The starting design is an antibody Fv directed at a DUF2513 domain-containing protein from Dialister invisus. All structures and outcomes described here are computed, and none rests on an experimental measurement.

Target sequence: MKRDLDLLRNMLLKIEKLNSANTQITKESFSDLNSDIDLIYYHLQLLNDAGFIESSDISWKLSSNMLVKRLTFSGCEYLDLVRNQGIWENTKSKLIKIGGSASISIIKEVAESVVREGLKTFT

Starting design: VH: EVQLVESGGGVVQPGGSLRLSCAVSGFTVSSDDMHWVRQAPGKGLDWVSLIDDERGDTYYADSVKGRFTISRDSSKNSLYLQMNSLRTEDTALYYCAKSKMIPEGGQLVLDHIWGQGTMVTVSS VL: DIQMTQSPSSLSASVGDRVTITCRASQSIGTKLNWYQQKPGKAPKLLIYVALLRASGVPSRFSGSGSGTDFTLTISSLQPEDFATYYCQQLYSYPYTFGPGTKVDIK

Folding the sequences together gives this model.
């Protein structure tokens, strides 16, 4: 399965929204973002590996699953960089110019540059 | 609309036999894990037996192995517990229960429903 | 067989109190643990499954935590309807043993 940066961002946004509602967040909580439940679980694993969420294993019989407990500090900082749709679209455009694939630290640097350019517009 | 109704309890002498029934509605008896759990008067919960939703494999507590048999009948949509060689320590309220993990409305749900129980008294 | 213990065996508490009940397994069971509430003369009711998730219709004041061998059921603000006996059950391996129960009484 291939990493989908839009899905990762949208899942982080949904986790933030659902945590405000005190909701139990599992792979089933993201069915509106993508109907492929295996792809959703893979992206939960990616968010966990990146240190963006705190989670617990709740797998049952043959079904793999996790409970998302919260966004981590790193998860919140990443989300703050990429939450604005205009900043995110510009970030993706710049990432396409360097081959479309990048590490999380490169994505953060590009998103910070897009934010910095936006601040110049206001001055 | 899921219902589980136990029956077949009563008073029996040690060494006797009883057959408990659990009539289910709102689901098919073979589609879920089905359990028997008992509770002696004033005591805690004691797991007795299970028949699984996959192949219908059966499992028993050590205290009842060789004496009790769990079974199901899809034509009657019912679960059974055949109890042989009954002992005084088998005196309890016997519950049937179903369990199934269901994705529902963007949430994971464990559907876990119990009946009201049927009383078995083993005394001389 | 996996032995389950619970602590305390009983407690007295007032409405509004935070109540914590502990369950311990004799070996690691991951998160394969349920919590039940039982009131006198009634069948048990599922509260928490896979150690962590509230069952449908269970108030948010109930929460489960833990993994491995040590598990906790917490009631953040005890209500009059919460006076009952609480059981844990492991679902890691047969037989699916229950803990002995914790009785929560009015103070």
């Amino acid at each position: 399965m291939k990493r989908d940066l839009d899905l990762l961002r949208n899942m982080l946004l949904k986790i933030e929204k659902l945590n405000s509602a005190n909701t139990q967040i599992t792979k089933e909580s993201f069915s509106d973002l993508n109907s492929d439940i295996d792809l959703i679980y893979y992206h939960l694993q990616l968010l966990n590996d990146a240190g963006f969420i705190e989670s617990s294993d709740i797998s049952w019989k043959l079904s793999s699953n996790m409970l998302v407990k919260r966004l981590t500090f790193s998860g919140c900082e990443y989300l703050d960089l990429v939450r604005n749709q205009g900043i995110w679209e510009n970030t993706k455009s710049k990432l396409i110019k360097i081959g479309g694939s990048a590490s999380i630290s490169i994505i953060k640097e590009v998103a910070e540059s897009v934010v910095r350019e936006g601040l110049k517009t206001f001055t | 609309e899921v219902q589980l109704v136990e029956s077949g309890g009563g008073v029996v002498q040690p060494g006797g036999s009883l057959r408990l029934s659990c009539a289910v509605s709102g689901f098919t008896v073979s589609s879920d894990d089905m359990h028997w759990v008992r509770q002696a008067p004033g005591k805690g919960l004691d797991w007795v037996s299970l028949i699984d939703d996959e192949r219908g494999d059966t499992y028993y507590a050590d205290s009842v192995k060789g004496r009790f048999t769990i079974s199901r009948d899809s034509s009657k949509n019912s679960l059974y517990l055949q109890m042989n060689s009954l002992r005084t320590e088998d005196t309890a309220l016997y519950y049937c229960a179903k369990s199934k993990m269901i994705p529902e409305g963007g949430q994971l749900v464990l559907d876990h429903i119990w009946g009201q129980g049927t009383m078995v008294t083993v005394s001389s | 067989d996996i032995q389950m213990t619970q602590s305390p065996s009983s407690l007295s508490a007032s409405v509004g109190d935070r109540v914590t009940i502990t369950c311990r397994a004799s070996q690691s069971i991951g998160t394969k643990l349920n919590w039940y509430q039982q009131k006198p003369g009634k069948a048990p009711k599922l509260l928490i499954y896979v150690a962590l998730l509230r069952a449908s219709g269970v108030p948010s004041r109930f929460s489960g935590s833990g993994s491995g061998t040590d598990f906790t059921l917490t009631i953040s603000s005890l209500q009059p309807e919460d006076f009952a006996t609480y059981y844990c059950q492991q679902l890691y391996s047969y037989p699916y043993t229950f803990g002995p129960g914790t009785k929560v009484d009015i103070k």

Binder residues carry the prefix H: (heavy chain) or L: (light chain) and are numbered sequentially along each chain. Unprefixed residues belong to the target.

CDR-L2 lies against the target's strands and neighbouring loop. L:Val50 covers Ile58 and Trp60, L:Leu52 and L:Leu53 meet Ile58 and Leu67, and the backbone of L:Arg54 hydrogen-bonds to Gln24. In CDR-L1, L:Thr31 and L:Lys32 bond to the backbones of Asp57 and Ser59, respectively. CDR-H3 sets H:Met101 against Trp60 and H:Leu108 against Glu28, while H:Asp33 and H:Asp53 form salt bridges with Lys61. This design is the first template, and any variant that improves on the template replaces it.

## Variant 1

For binding to the target, H:G106R + H:L108N is predicted to be detrimental. In the template's CDR-H3, H:Gly106 skims the helical residues Glu28, Ser29 and Ser31, and H:Leu108 rests against Glu28. The variant cannot be placed reliably on the target. Arginine's bulk or the loss of leucine's nonpolar surface could be responsible.

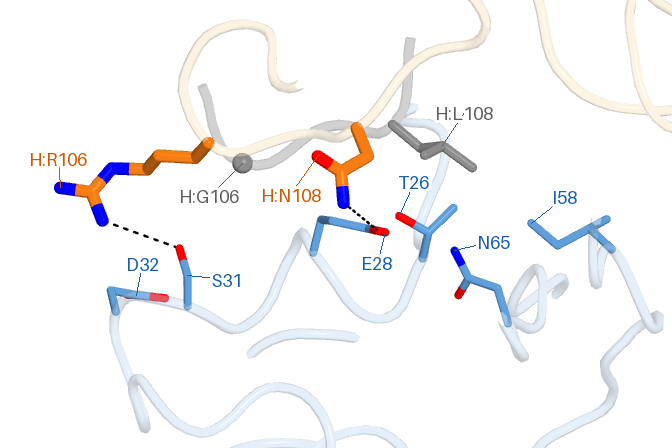
H:G106R and H:L108N near Glu28, Ser31 and Asp32, with old side chains in gray, new ones in orange and target residues in blue. Here and below, any dashes link polar atoms that lie close in one sampled model; a bond that most other predictions lack is treated as absent in the text.

## Variant 2

Carrying H:D33P + H:L108M + L:L52P, the binder is predicted to interact far more weakly than the template, and its pose is uncertain. The substitutions remove the charge paired with Lys61 and replace the leucines facing Glu28, Ile58 and Leu67. Proline also restricts the backbone, so CDR-H1 or CDR-L2 may be distorted.

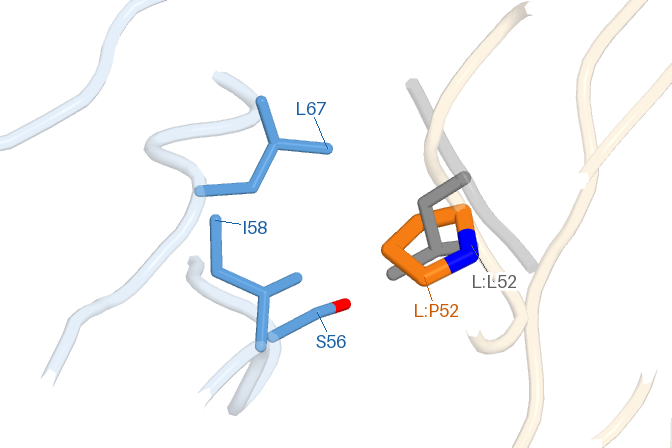
L:L52P beside Ser56, Ile58 and Leu67.

## Variant 3

The computed outcome of H:L108Y + L:R54Y is a large loss of engagement, with no dependable pose. Tyrosine may be too bulky for leucine's place against Glu28. L:Arg54 both leans on Gln24 and bonds to it through the backbone. Any residue could in principle keep that bond, provided the loop stays in position.

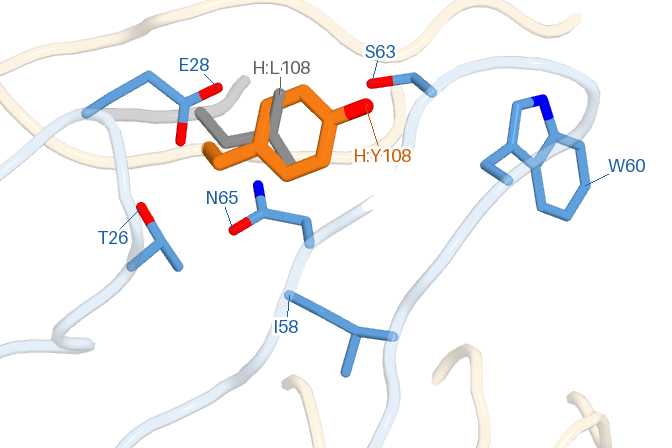
H:L108Y with Thr26, Glu28, Trp60 and Asn65.

## Variant 4

Under L:L53V, predicted affinity goes down. Leucine at this CDR-L2 position spans Gln24, Ile58 and Leu67, whereas valine retains only Ile58. Both side chains are nonpolar, so this isolated substitution suggests that reach and shape matter here.

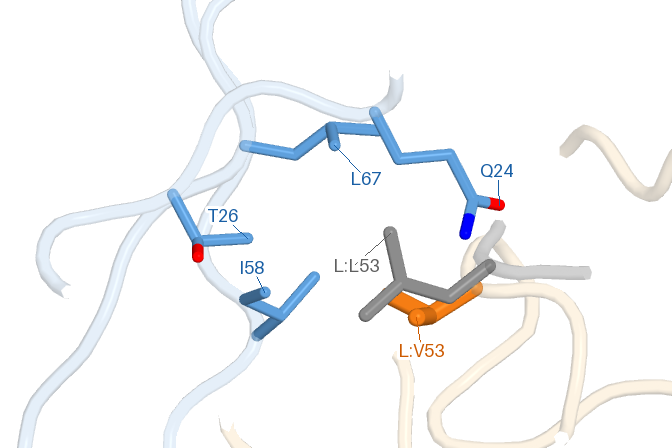
L:L53V facing Gln24, Thr26, Ile58 and Leu67.

## Variant 5

Relative to the template, H:G106Q + L:K32D strengthens the modelled association. Where glycine only grazes the target, H:Gln106 lies against Ser29 and hydrogen-bonds to Lys14 and Asp32. Its amide both donates and accepts hydrogen bonds, which plausibly suits this helical patch of mixed charge.

L:Asp32 gives up lysine's bond to the Ser59 backbone and sits loosely near Ser59, Trp60 and Lys61, where a negative charge may be more welcome. Elsewhere, L:Thr31 shifts its bond from the Asp57 backbone to that of Ser59, L:Ser60 bonds to Asn22, and H:Asp53 loses its salt bridge. The credit cannot be divided, and both substitutions enter the template.

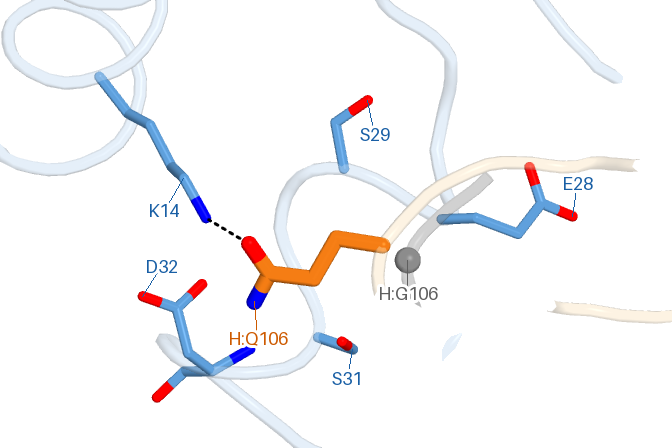
H:G106Q among Lys14, Ser29, Ser31 and Asp32.

## Variant 6

For binding, L:L91Q is predicted to be beneficial. Leucine and glutamine both lie against Trp60 from this CDR-L3 position, so the local contacts do not explain the gain. A new hydrogen bond from the L:Thr31 backbone to Ser59 hints at a small adjustment nearby. The substitution is carried forward.

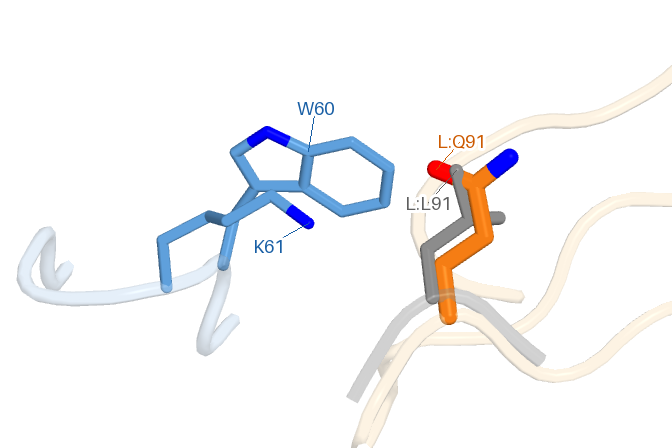
L:L91Q next to Trp60 and Lys61.

## Variant 7

With L:N34H + L:L53A, the binder forms a computed interaction far weaker than the template's. Beforehand, L:Asn34 in CDR-L1 brushes Trp60, and L:Leu53 covers Gln24, Thr26, Ile58 and Leu67. The new contacts cannot be assigned. Alanine probably leaves much of that patch uncovered, in keeping with the valine result, although histidine may add its own cost.

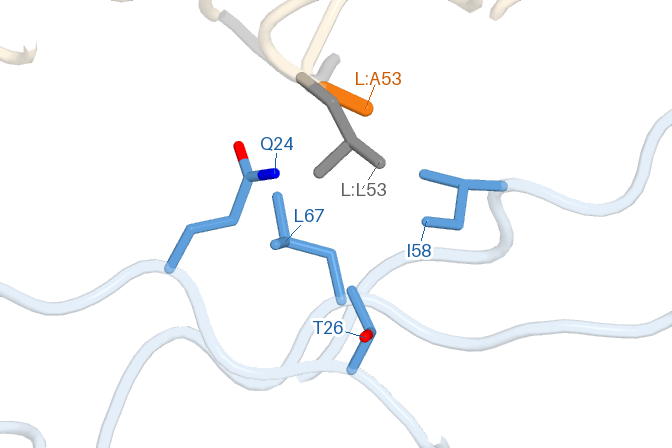
L:L53A opposite Gln24, Thr26, Ile58 and Leu67.

## Variant 8

The predicted outcome of H:Q107S + L:L52V is a loss of engagement. Either residue at H:107 only skirts Glu28, and L:Val52 actually meets Ile58 and Leu67 more firmly than this template's leucine does. L:Thr31 also gains contact with Ile58. The cost may lie farther away, since L:Gln91 leaves Trp60 and L:Tyr96 loses a hydrogen bond to Lys61.

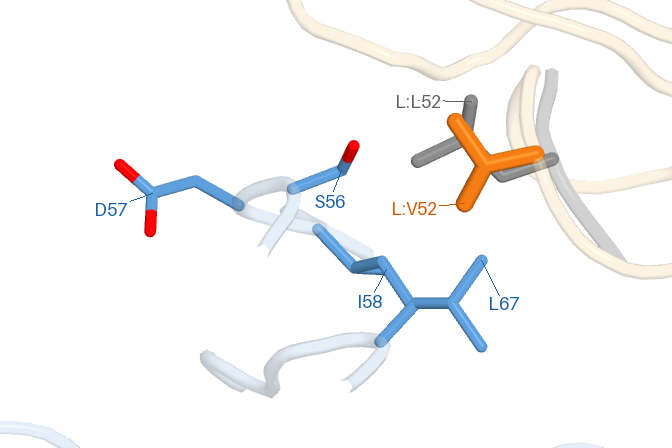
L:L52V alongside Ser56, Asp57, Ile58 and Leu67.

## Variant 9

Under H:P103G + L:G30T + L:A55P, expected affinity goes up. In CDR-L1, L:Thr30 turns glycine's glancing contact with Ser59 into a hydrogen bond, a natural pairing for small hydroxyl-bearing residues. Position H:103 stays at the edge of Glu28, and L:55 has no persistent contact before or after, though both substitutions could alter loop flexibility.

The H:Asp33 salt bridge to Lys61 is regained, L:Thr31 meets Ile58, and L:Asn34 settles against Trp60. Meanwhile, the L:Thr31 backbone loses its bond to Ser59, and L:Leu53 releases Thr26 and Ile58. Threonine offers the most direct explanation but is not tested alone. All three substitutions join the template.

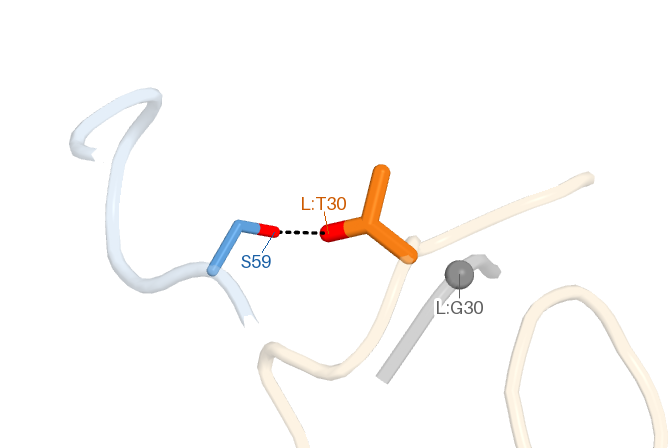
L:G30T beside Ser59.

## Variant 10

Relative to the template, L:L33V + L:Y49I + L:L53I greatly weakens the predicted association, leaving the pose unresolved. In the template, L:Leu33 and the framework residue L:Tyr49 make only marginal contact with Trp60 and Gln24, respectively, but may support the binding loops. Isoleucine branches closer to the backbone than L:Leu53 and may fit Gln24 and Leu67 less well.

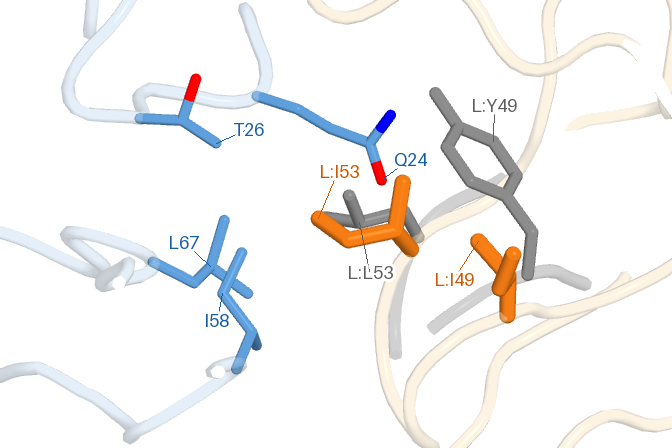
L:L53I and L:Y49I near Gln24, Thr26, Ile58 and Leu67.

## Variant 11

For binding, H:Q106L + L:V50W is predicted to be highly detrimental. No trustworthy pose emerges, but a leucine side chain cannot reproduce glutamine's hydrogen bonds to Lys14, Ser31 and Asp32. Tryptophan may also overfill valine's space against Ile58 and Trp60.

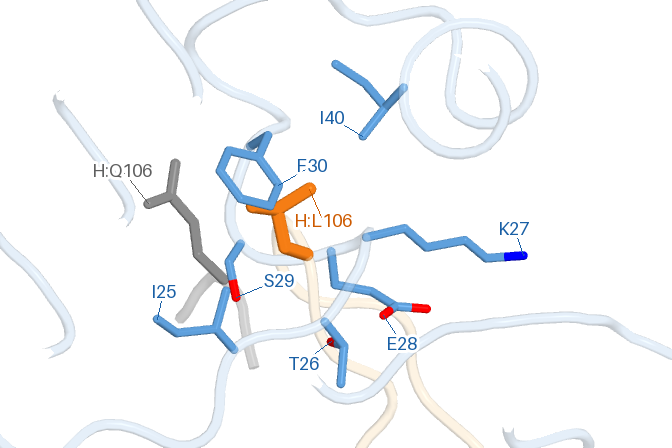
H:Q106L laid onto the template's pose, near Lys27, Glu28, Ser29 and Phe30.

## Variant 12

Carrying H:L108N + L:D32Y + L:Q91I, the binder is expected to interact far more weakly than the template, and its placement is unclear. In the template, L:Asp32 and L:Gln91 both contact Trp60, and the aspartate bonds to the Lys61 backbone. An aromatic ring and a branched hydrocarbon may disrupt this polar arrangement. H:L108N, facing Glu28, is shared with variant 1 and could also contribute.

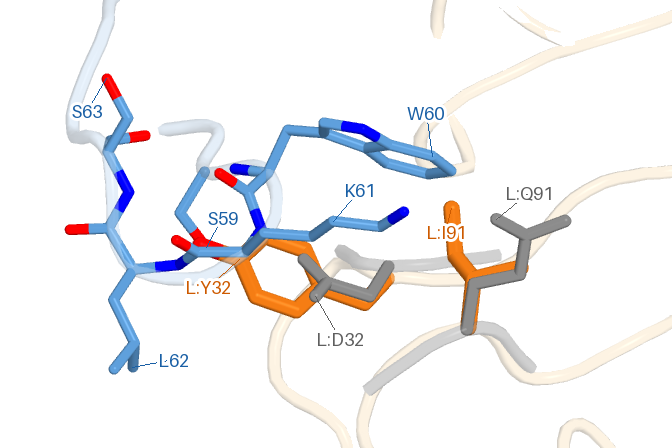
L:D32Y and L:Q91I laid onto the template's pose, around Ser59, Trp60 and Lys61.

## Variant 13

The modelled outcome of L:L52F is a large loss of engagement. Leucine fits against Ile58 and Leu67, whereas the phenylalanine variant has no reliable pose. Here the loss belongs to a single substitution, and a likely cause is that the larger, rigid ring fits poorly against the strands.

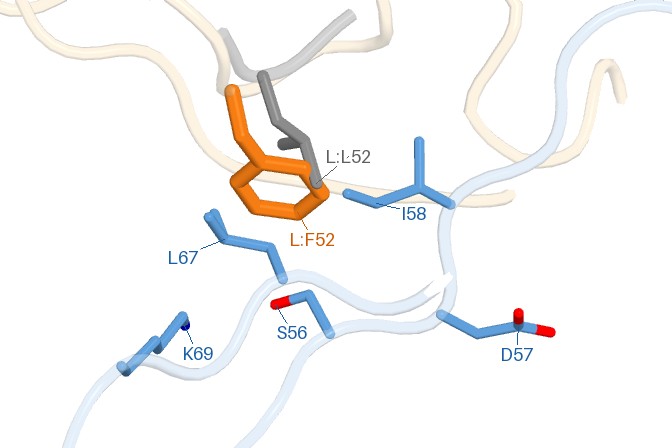
L:L52F with Ser56, Ile58, Leu67 and Lys69.

## Variant 14

Under H:D33E + H:L108Y + L:L52Q, computed affinity goes down sharply. L:Gln52 keeps the contacts with Ile58 and Leu67 and adds a hydrogen bond to Ser56, while L:Leu53 regains Ile58. However, H:Glu33 and H:Tyr108 disengage from Lys61 and Glu28, and H:Gln106 loses its bonds to Ser31 and Asp32. The heavy-chain losses appear to outweigh the light-chain gains, and conserving the charge at H:33 does not preserve the salt bridge in this combination.

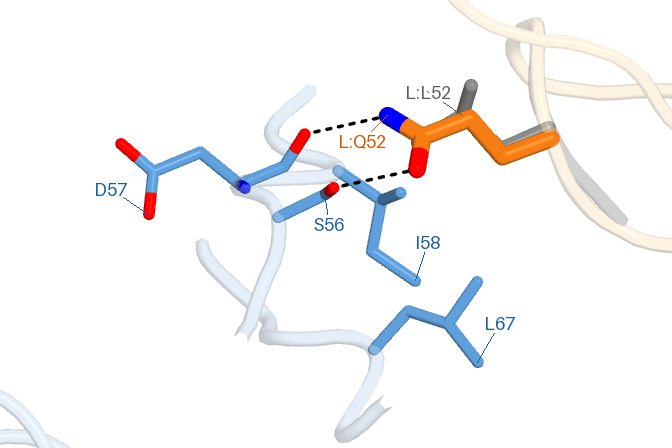
L:L52Q next to Ser56, Asp57, Ile58 and Leu67.

## Variant 15

Relative to the template, H:L108F + L:R54G greatly weakens the predicted association, and the new contacts are uncertain. Phenylalanine may crowd leucine's site against Glu28, while glycine may loosen the CDR-L2 backbone that bonds to Gln24. The two effects cannot be separated.

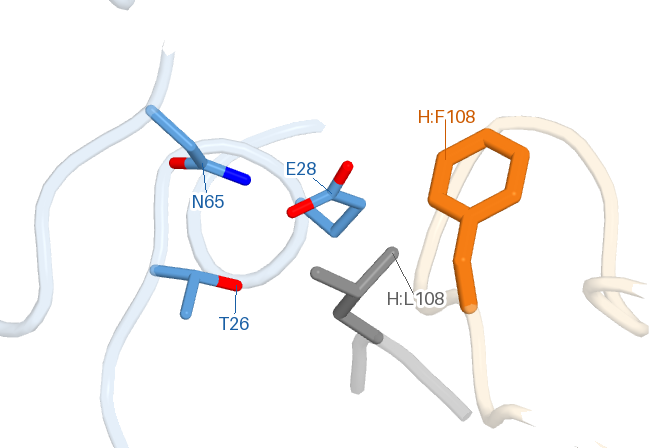
H:L108F laid onto the template's pose, beside Thr26, Glu28 and Asn65.

## The final design

The best design is variant 9, which carries H:P103G + H:G106Q + L:G30T + L:K32D + L:A55P + L:L91Q. It is predicted to bind far better than the starting design, with moderate confidence in the modelled interface.

Final sequence: VH: EVQLVESGGGVVQPGGSLRLSCAVSGFTVSSDDMHWVRQAPGKGLDWVSLIDDERGDTYYADSVKGRFTISRDSSKNSLYLQMNSLRTEDTALYYCAKSKMIGEGQQLVLDHIWGQGTMVTVSS VL: DIQMTQSPSSLSASVGDRVTITCRASQSITTDLNWYQQKPGKAPKLLIYVALLRPSGVPSRFSGSGSGTDFTLTISSLQPEDFATYYCQQQYSYPYTFGPGTKVDIK

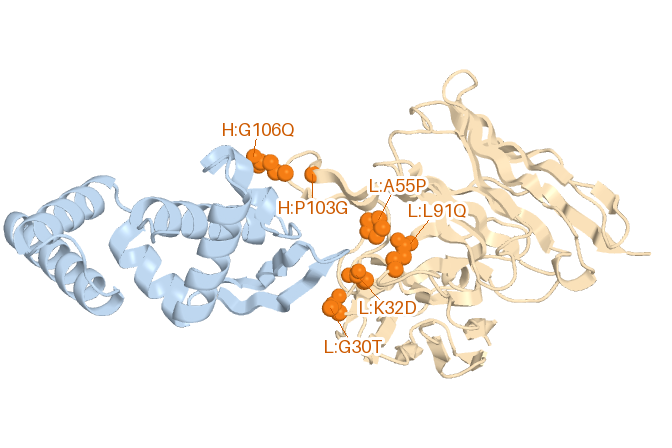
The whole final complex, with the target in pale blue, the binder in pale orange and side chains that differ from the start as orange spheres.

## What the target wants from a binder

The predictions favor medium-sized aliphatic side chains over Ile58 and Leu67, supplied by L:Val50, L:Leu52 and L:Leu53. The evidence is clearest for the leucines, since L:L52F and L:L53V each lower predicted affinity on their own. Trp60 takes a mixed surround of nonpolar H:Met101 and L:Val50 with polar L:Asp32, L:Asn34 and L:Gln91, and glutamine's advantage over leucine at L:91 is the only gain shown in isolation.

Around this centre, the favored designs offer polar partners: H:Gln106 for Lys14, Ser31 and Asp32, L:Thr30 and L:Thr31 for Ser59, H:Asp33 for Lys61, and the L:Arg54 backbone for Gln24. They also keep H:Leu108 against Glu28. Every variant replacing H:Asp33, H:Leu108 or L:Arg54 fares worse, although each carries other substitutions too. Overall, the predictions argue against introducing aromatic bulk at these contacts, shortening or reshaping the CDR-L2 leucines, and trading hydrogen-bonding side chains for nonpolar ones.